Interviewer: The target is a lysozyme inhibitor LprI-like N-terminal domain-containing protein from Shewanella: MRKFKMLVLLLFSFTAMAEDDSKQLKKEWNETCRNATSYKHGNYCLLKLEEKAVVLLDKKYQTLLEYLKKPDKDRLVDAQNKWIKYVTADCLFYSPTSKEGDYSYTYNVGCRLTHKLQRLEKLEDYNFGKGCNGCSW

The starting minibinder has 63 residues: MITKSDKKLFDLAFELAQKASAAQSEASFDPEMKKALRAIKKVLFKLQDIYYDLEEKEKKEKQ

Predicted starting complex, target first:
Amino acid sequence: MRKFKMLVLLLFSFTAMAEDDSKQLKKEWNETCRNATSYKHGNYCLLKLEEKAVVLLDKKYQTLLEYLKKPDKDRLVDAQNKWIKYVTADCLFYSPTSKEGDYSYTYNVGCRLTHKLQRLEKLEDYNFGKGCNGCSW
Amino acid sequence: MITKSDKKLFDLAFELAQKASAAQSEASFDPEMKKALRAIKKVLFKLQDIYYDLEEKEKKEKQ
């Protein structure tokens, strides 16, 4: 009993030290891109983070698709495609790329990055194989 | 030393990276088109990395 409680605390501590990719990228955003010395340098930093987010999101999405069977696979594909269209529309409303100036570019990529990190976090929350009340997967 | 040509190349790389990243976000692409977009972005990022390295060296030389 006492040894079991100590083992449980150690296991809990180890799992609490693991970070999701979305949390790691949010940390990199806050620690590096906010310290940029020019507007274009800050925008460049955001574009590199967005590419990292795109790669991780694609990887996670494909991993989920490989696990899923129809019709759940088709539902995730449909949701992802609609999410892409939503983000595009939302970020055009937030900061139209047709306006001149470095600020509109930075706000637009920031909007896309925010959405991609939120989506990555959502996909990370799926816990396939561990049970889910009312889920088909 | 940063030349006028270096600045022009950086400005082009900046503009193309904006457009490429926006286009990549707007739709699902054929897998080969996605590969091409990522390859293009990698080159554009490299050019911007080189420019900022030159800028940093120039700042240190003026101190």

Where do they meet?

Designer: The binder's two helices lie against a helical target surface that includes Lys40, Tyr44, Glu50, Glu51, Tyr105 and Arg112. All structures here are computed, and every verdict on binding comes from scoring those models, not from measurement.

Interviewer: Take the binder's lysine 41 to histidine, in the second helix. The lysine forms a salt bridge with target Glu51.

Designer: The mutant scores far below the starting design, with no reliable binding mode. Histidine is shorter and mostly uncharged, so it probably cannot sustain that bridge.

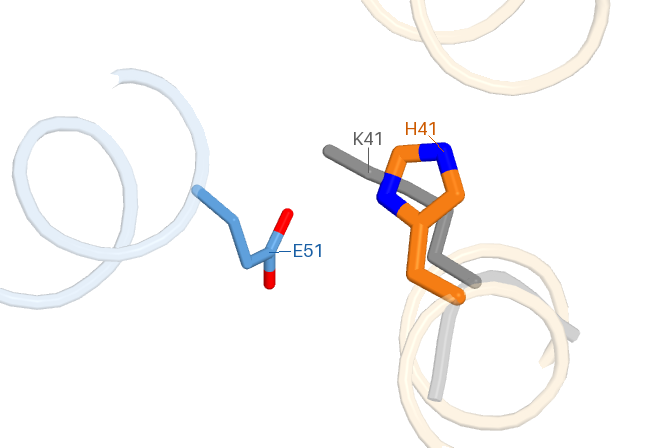
Lysine 41 to histidine near target Glu51, with old side chains gray, new ones orange and target residues blue. Throughout, dashed lines are the polar contacts of just the one model drawn; only those that persist from model to model count as bonds in the text.

Interviewer: And phenylalanine 45 to methionine? The ring rests against target Tyr44, Leu47, Lys48 and Glu51.

Designer: That is predicted to be deleterious, and the placement becomes uncertain. A flexible chain may cover this patch less well than a flat ring.

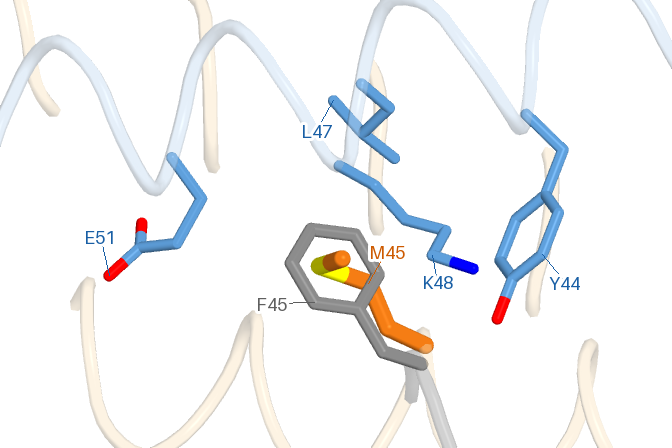
Phenylalanine 45 to methionine, with target Tyr44, Leu47, Lys48 and Glu51.

Interviewer: In the first helix, glutamine 18 hydrogen-bonds to target Asn43 and touches Tyr105. What about glutamine 18 to asparagine?

Designer: It is expected to enhance affinity, and becomes the parent sequence, our running best. Asparagine keeps both contacts, while binder Phe14 reaches target Asp102. The shorter amide may fit more snugly, though the contacts explain little.

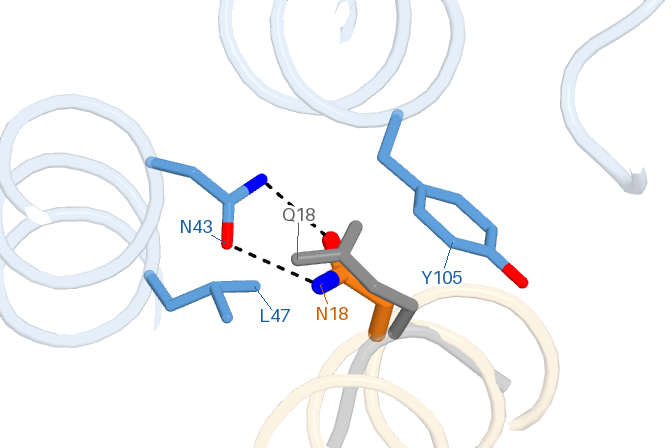
Glutamine 18 to asparagine, with target Asn43, Leu47 and Tyr105.

Interviewer: Consider aspartate 49 to alanine with tyrosine 52 to phenylalanine. The aspartate bonds to target Tyr44 and Lys48; the tyrosine lies against Tyr44 and His41, hydrogen-bonding to the latter's backbone.

Designer: The pair is predicted to stabilize the complex, and both carry forward. Ala49 only grazes target Tyr44, while Phe52 covers Lys40, His41 and Tyr44. Nonpolar contact may suit this area better than polar bonds that compete with water, but neither substitution can take sole credit.

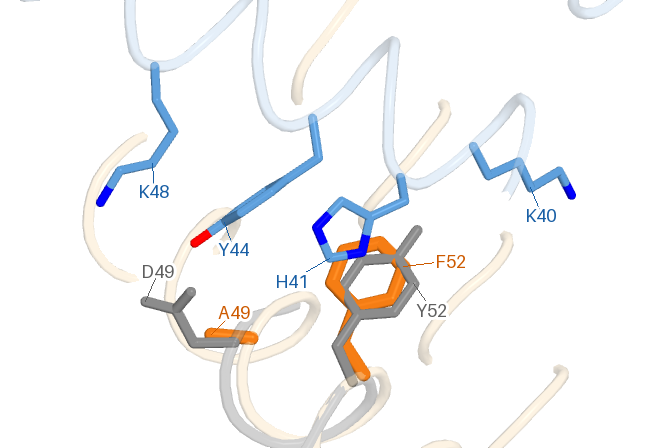
Aspartate 49 to alanine and tyrosine 52 to phenylalanine, with target Lys40, His41, Tyr44 and Lys48.

Interviewer: Proline 31 has no lasting target contact. What does proline 31 to arginine do?

Designer: It is expected to be a much weaker binder, and no dependable arrangement emerges. Contacts don't explain this; perhaps proline sets the start of the second helix.

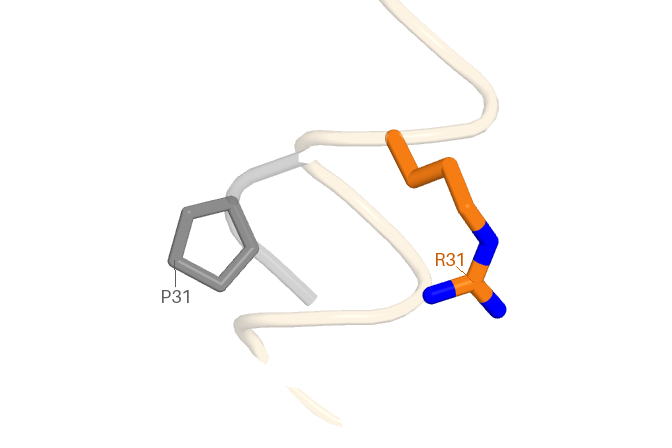
Proline 31 to arginine, overlaid on the parent's pose.

Interviewer: How about aspartate 11 to glutamine with serine 21 to lysine? The aspartate pairs with target Lys40; the serine skims Leu47, Glu50 and Arg112.

Designer: This scores far below the parent sequence, without a trustworthy pose. Losing the charge pair could be responsible, as could crowding a lysine beside target Arg112.

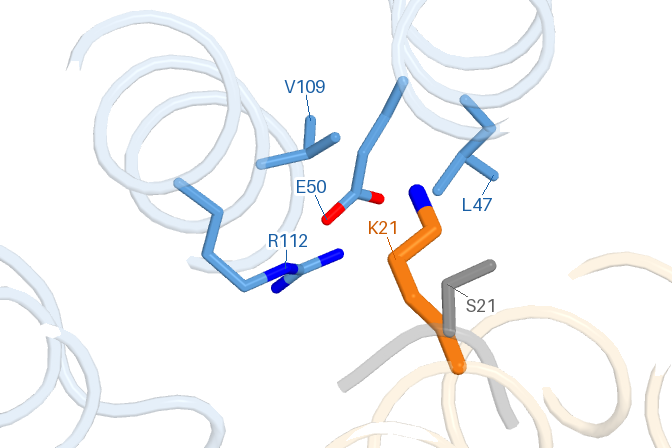
Serine 21 to lysine, overlaid on the parent's pose, with target Leu47, Glu50, Val109 and Arg112.

Interviewer: And arginine 38 to serine with alanine 49 to aspartate? Here the arginine bridges to target Glu51, and the alanine grazes Tyr44.

Designer: They are expected to reduce affinity. Ser38 hydrogen-bonds to target Glu51, and Asp49 regains the bridge to Lys48. That recovered bridge apparently doesn't offset the cost of the pair.

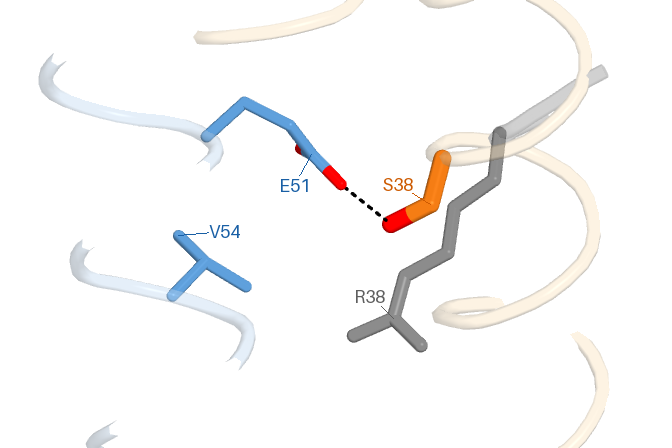
Arginine 38 to serine, with target Glu51 and Val54.

Interviewer: What about phenylalanine 52 to threonine, at the ring covering target Lys40, His41 and Tyr44?

Designer: The mutant scores below the parent sequence. Threonine offers just a hydrogen bond to target His41, suggesting that nonpolar bulk matters more here.

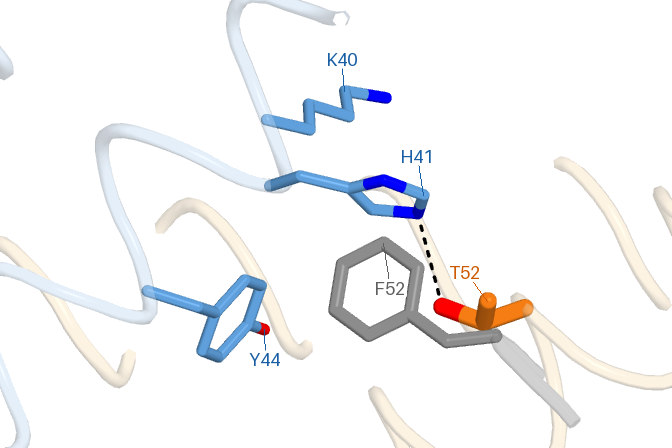
Phenylalanine 52 to threonine, with target Lys40, His41 and Tyr44.

Interviewer: Take serine 25 to aspartate, phenylalanine 29 to glutamine and lysine 34 to phenylalanine. The serine hydrogen-bonds to target Glu50 and Lys116; the others make no consistent contact.

Designer: The combination is predicted to be beneficial and becomes the parent sequence. Asp25 meets target Ile84 and forms salt bridges with Arg112 and Lys116, despite the like charge of nearby Glu50. Gln29, in the loop, touches target Asn81, and Phe34 brushes Val54. The charge pairing is a plausible cause, but isn't isolated.

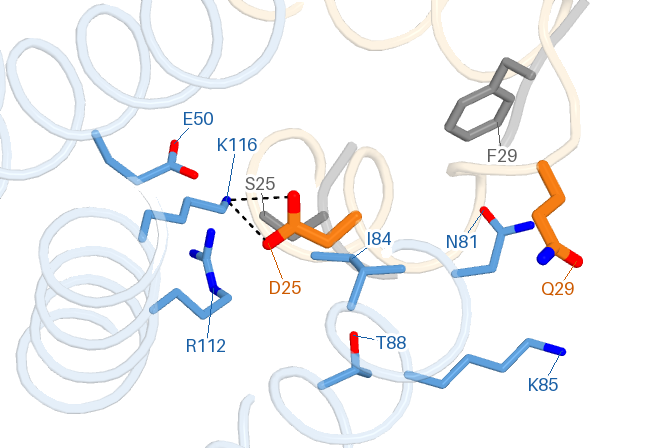
Serine 25 to aspartate and phenylalanine 29 to glutamine, with target residues including Asn81, Arg112 and Lys116.

Interviewer: Binder Ser21 now hydrogen-bonds to target Glu50 and Arg112. What happens with serine 21 to alanine?

Designer: It is predicted to be neutral, so serine stays. Alanine only skims those residues, while binder Phe10 and Phe14 gain contacts. Small size may count for more than the hydroxyl.

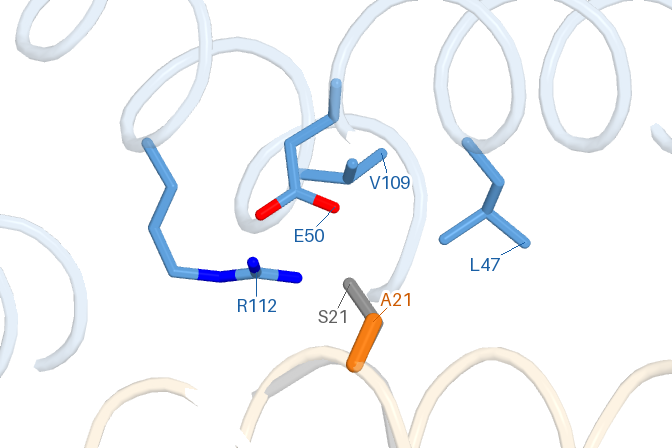
Serine 21 to alanine, with target Leu47, Glu50, Val109 and Arg112.

Interviewer: And glutamate 15 to glutamine with phenylalanine 34 to valine? The glutamate leans on target Tyr105, and the ring brushes Val54.

Designer: They score level with the parent sequence and aren't kept. Gln15 still meets target Tyr105, while Val34 loses touch. Neither the charge nor the ring seems essential.

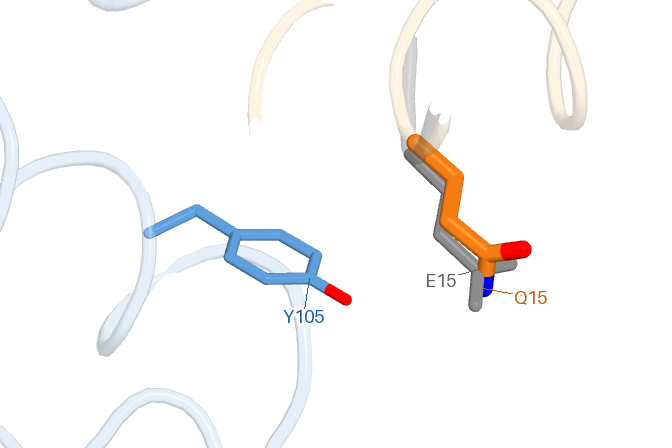
Glutamate 15 to glutamine, with target Tyr105.

Interviewer: Consider arginine 38 to serine and alanine 49 to aspartate again, adding glutamate 61 to alanine. The arginine lies against target Glu51, the alanine grazes Tyr44, and the glutamate has no steady partner.

Designer: A weaker binder is expected. Ser38 and Ala61 sit clear of the target, while Asp49 hydrogen-bonds to target Tyr44. The recurring pair looks responsible, though its members remain unseparated.

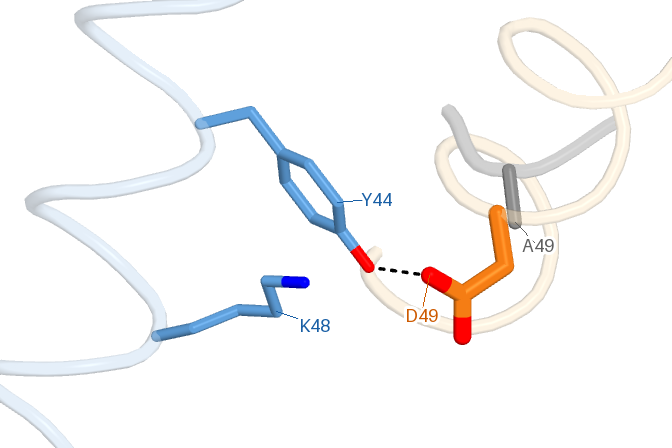
Alanine 49 to aspartate, with target Tyr44 and Lys48.

Interviewer: What of arginine 38 to glutamine with phenylalanine 52 to leucine? The old residues touch target Glu51 and the patch around His41, respectively.

Designer: Predicted affinity is about unchanged, and the parent sequence stands. Gln38 hydrogen-bonds to target Glu51, and Leu52 covers the same patch. So position 52 apparently needn't be aromatic, nor 38 charged.

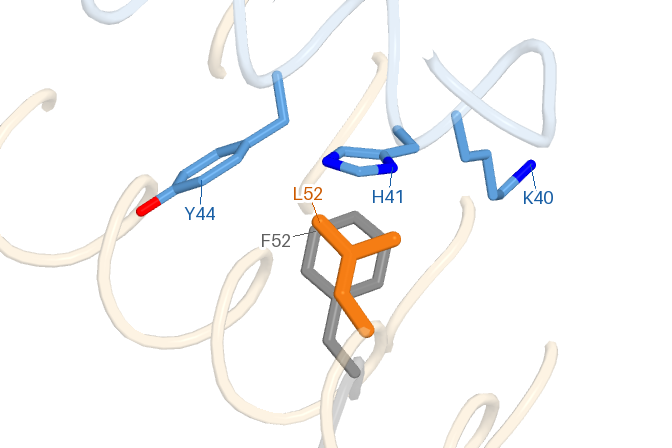
Phenylalanine 52 to leucine, with target Lys40, His41 and Tyr44.

Interviewer: Now serine 21 to asparagine, aspartate 25 to glutamate and glutamate 55 to arginine. The serine bonds to target Glu50 and Arg112, the aspartate bridges Arg112 and Lys116, and the glutamate grazes His41.

Designer: These are predicted to destabilize the complex greatly. Asn21 retains both partners, Glu25 loses the bridge to target Arg112, and Arg55 makes no lasting contact. Longer side chains at 21 and 25 may fit poorly, though the blame can't be divided.

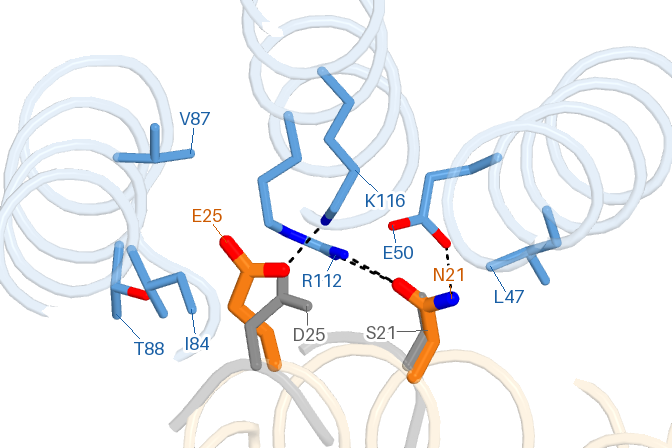
Serine 21 to asparagine and aspartate 25 to glutamate, with target residues including Glu50, Arg112 and Lys116.

Interviewer: How about phenylalanine 14 to proline with lysine 19 to leucine? They rest on target Lys40 and Tyr105, respectively.

Designer: The mutant is expected to be a weaker binder. Pro14 makes only glancing contacts, and Leu19 moves to target Thr97 and Ser98. A mid-helix proline may distort the backbone.

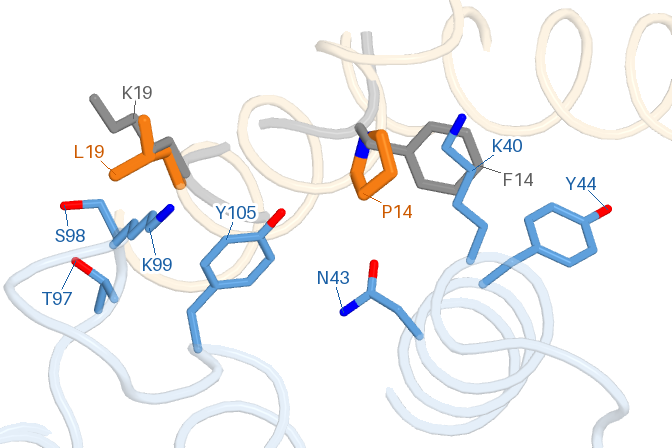
Phenylalanine 14 to proline and lysine 19 to leucine, with target residues including Lys40, Thr97, Ser98 and Tyr105.

Interviewer: And lysine 19 to arginine, serine 28 to threonine and arginine 38 to isoleucine? The originals touch target Tyr105, Ile84 and Glu51, in that order.

Designer: Together they score below the parent sequence. Arg19 hydrogen-bonds to target Tyr105, but Thr28 and Ile38 hardly reach their partners. Those loosened contacts may outweigh the new bond.

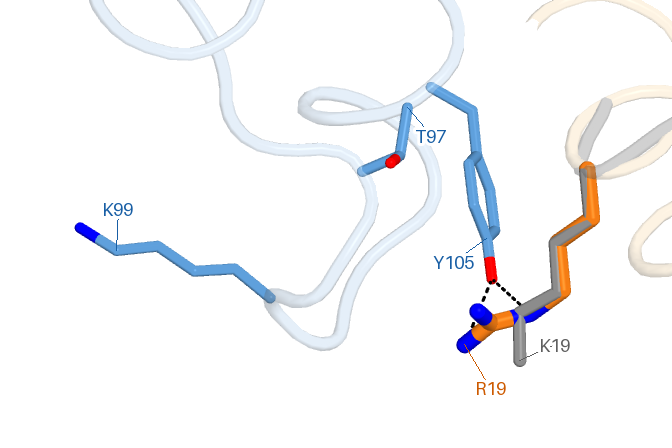
Lysine 19 to arginine, with target Thr97, Lys99 and Tyr105.

Interviewer: What about lysine 41 to glutamine with alanine 49 to leucine? The lysine now bridges target Glu50 and Glu51; the alanine grazes Tyr44.

Designer: That is expected to reduce affinity sharply. Leu49 settles against target Tyr44, but Gln41 merely brushes Leu47. The lost positive charge is the likely cause, echoing the histidine mutant, though leucine may contribute.

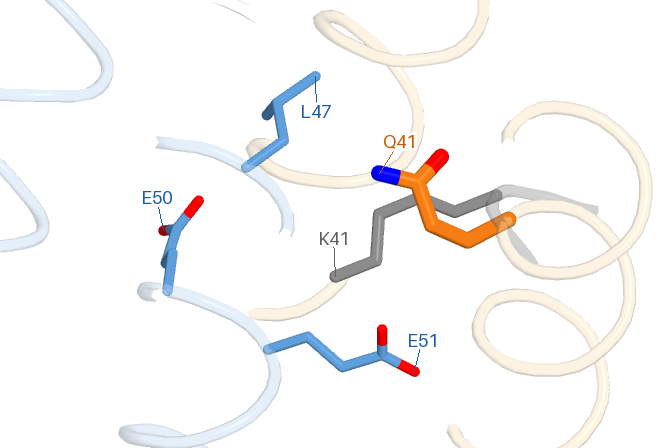
Lysine 41 to glutamine, with target Leu47, Glu50 and Glu51.

Interviewer: Which design is best overall?

Designer: The one carrying Asn18, Asp25, Gln29, Phe34, Ala49 and Phe52: MITKSDKKLFDLAFELANKASAAQDEASQDPEMFKALRAIKKVLFKLQAIYFDLEEKEKKEKQ

It scores far above the start, with a confidently modelled interface.

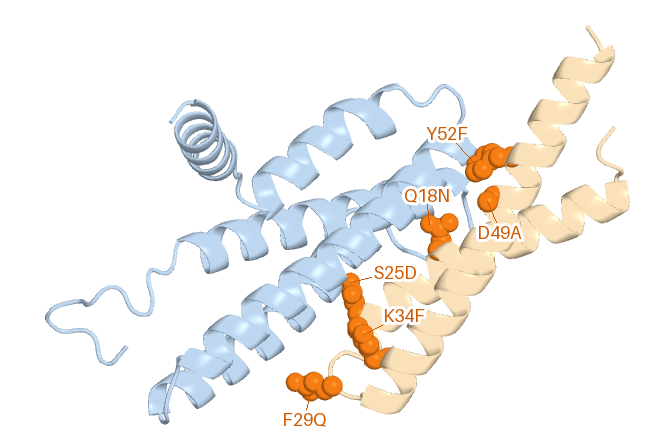
The final complex, target pale blue and binder pale orange, with changed side chains as orange spheres.

Interviewer: So what does this target want from a binder?

Designer: The predictions favor lysine at binder position 41, facing target Glu50 and Glu51, and phenylalanine at 45, over Tyr44 and Leu47. They favor a sizeable nonpolar residue at 52, asparagine at 18 beside target Asn43, and proline kept at 31.

With less certainty, since these changed in groups, they favor aspartate at 25 for target Arg112 and Lys116, aspartate at 11 for Lys40, a small residue at 21, alanine at 49, and a long polar side chain at 38. They argue against removing the charge at 41, shrinking 52 to threonine, enlarging 21 or 25, and putting proline inside the first helix.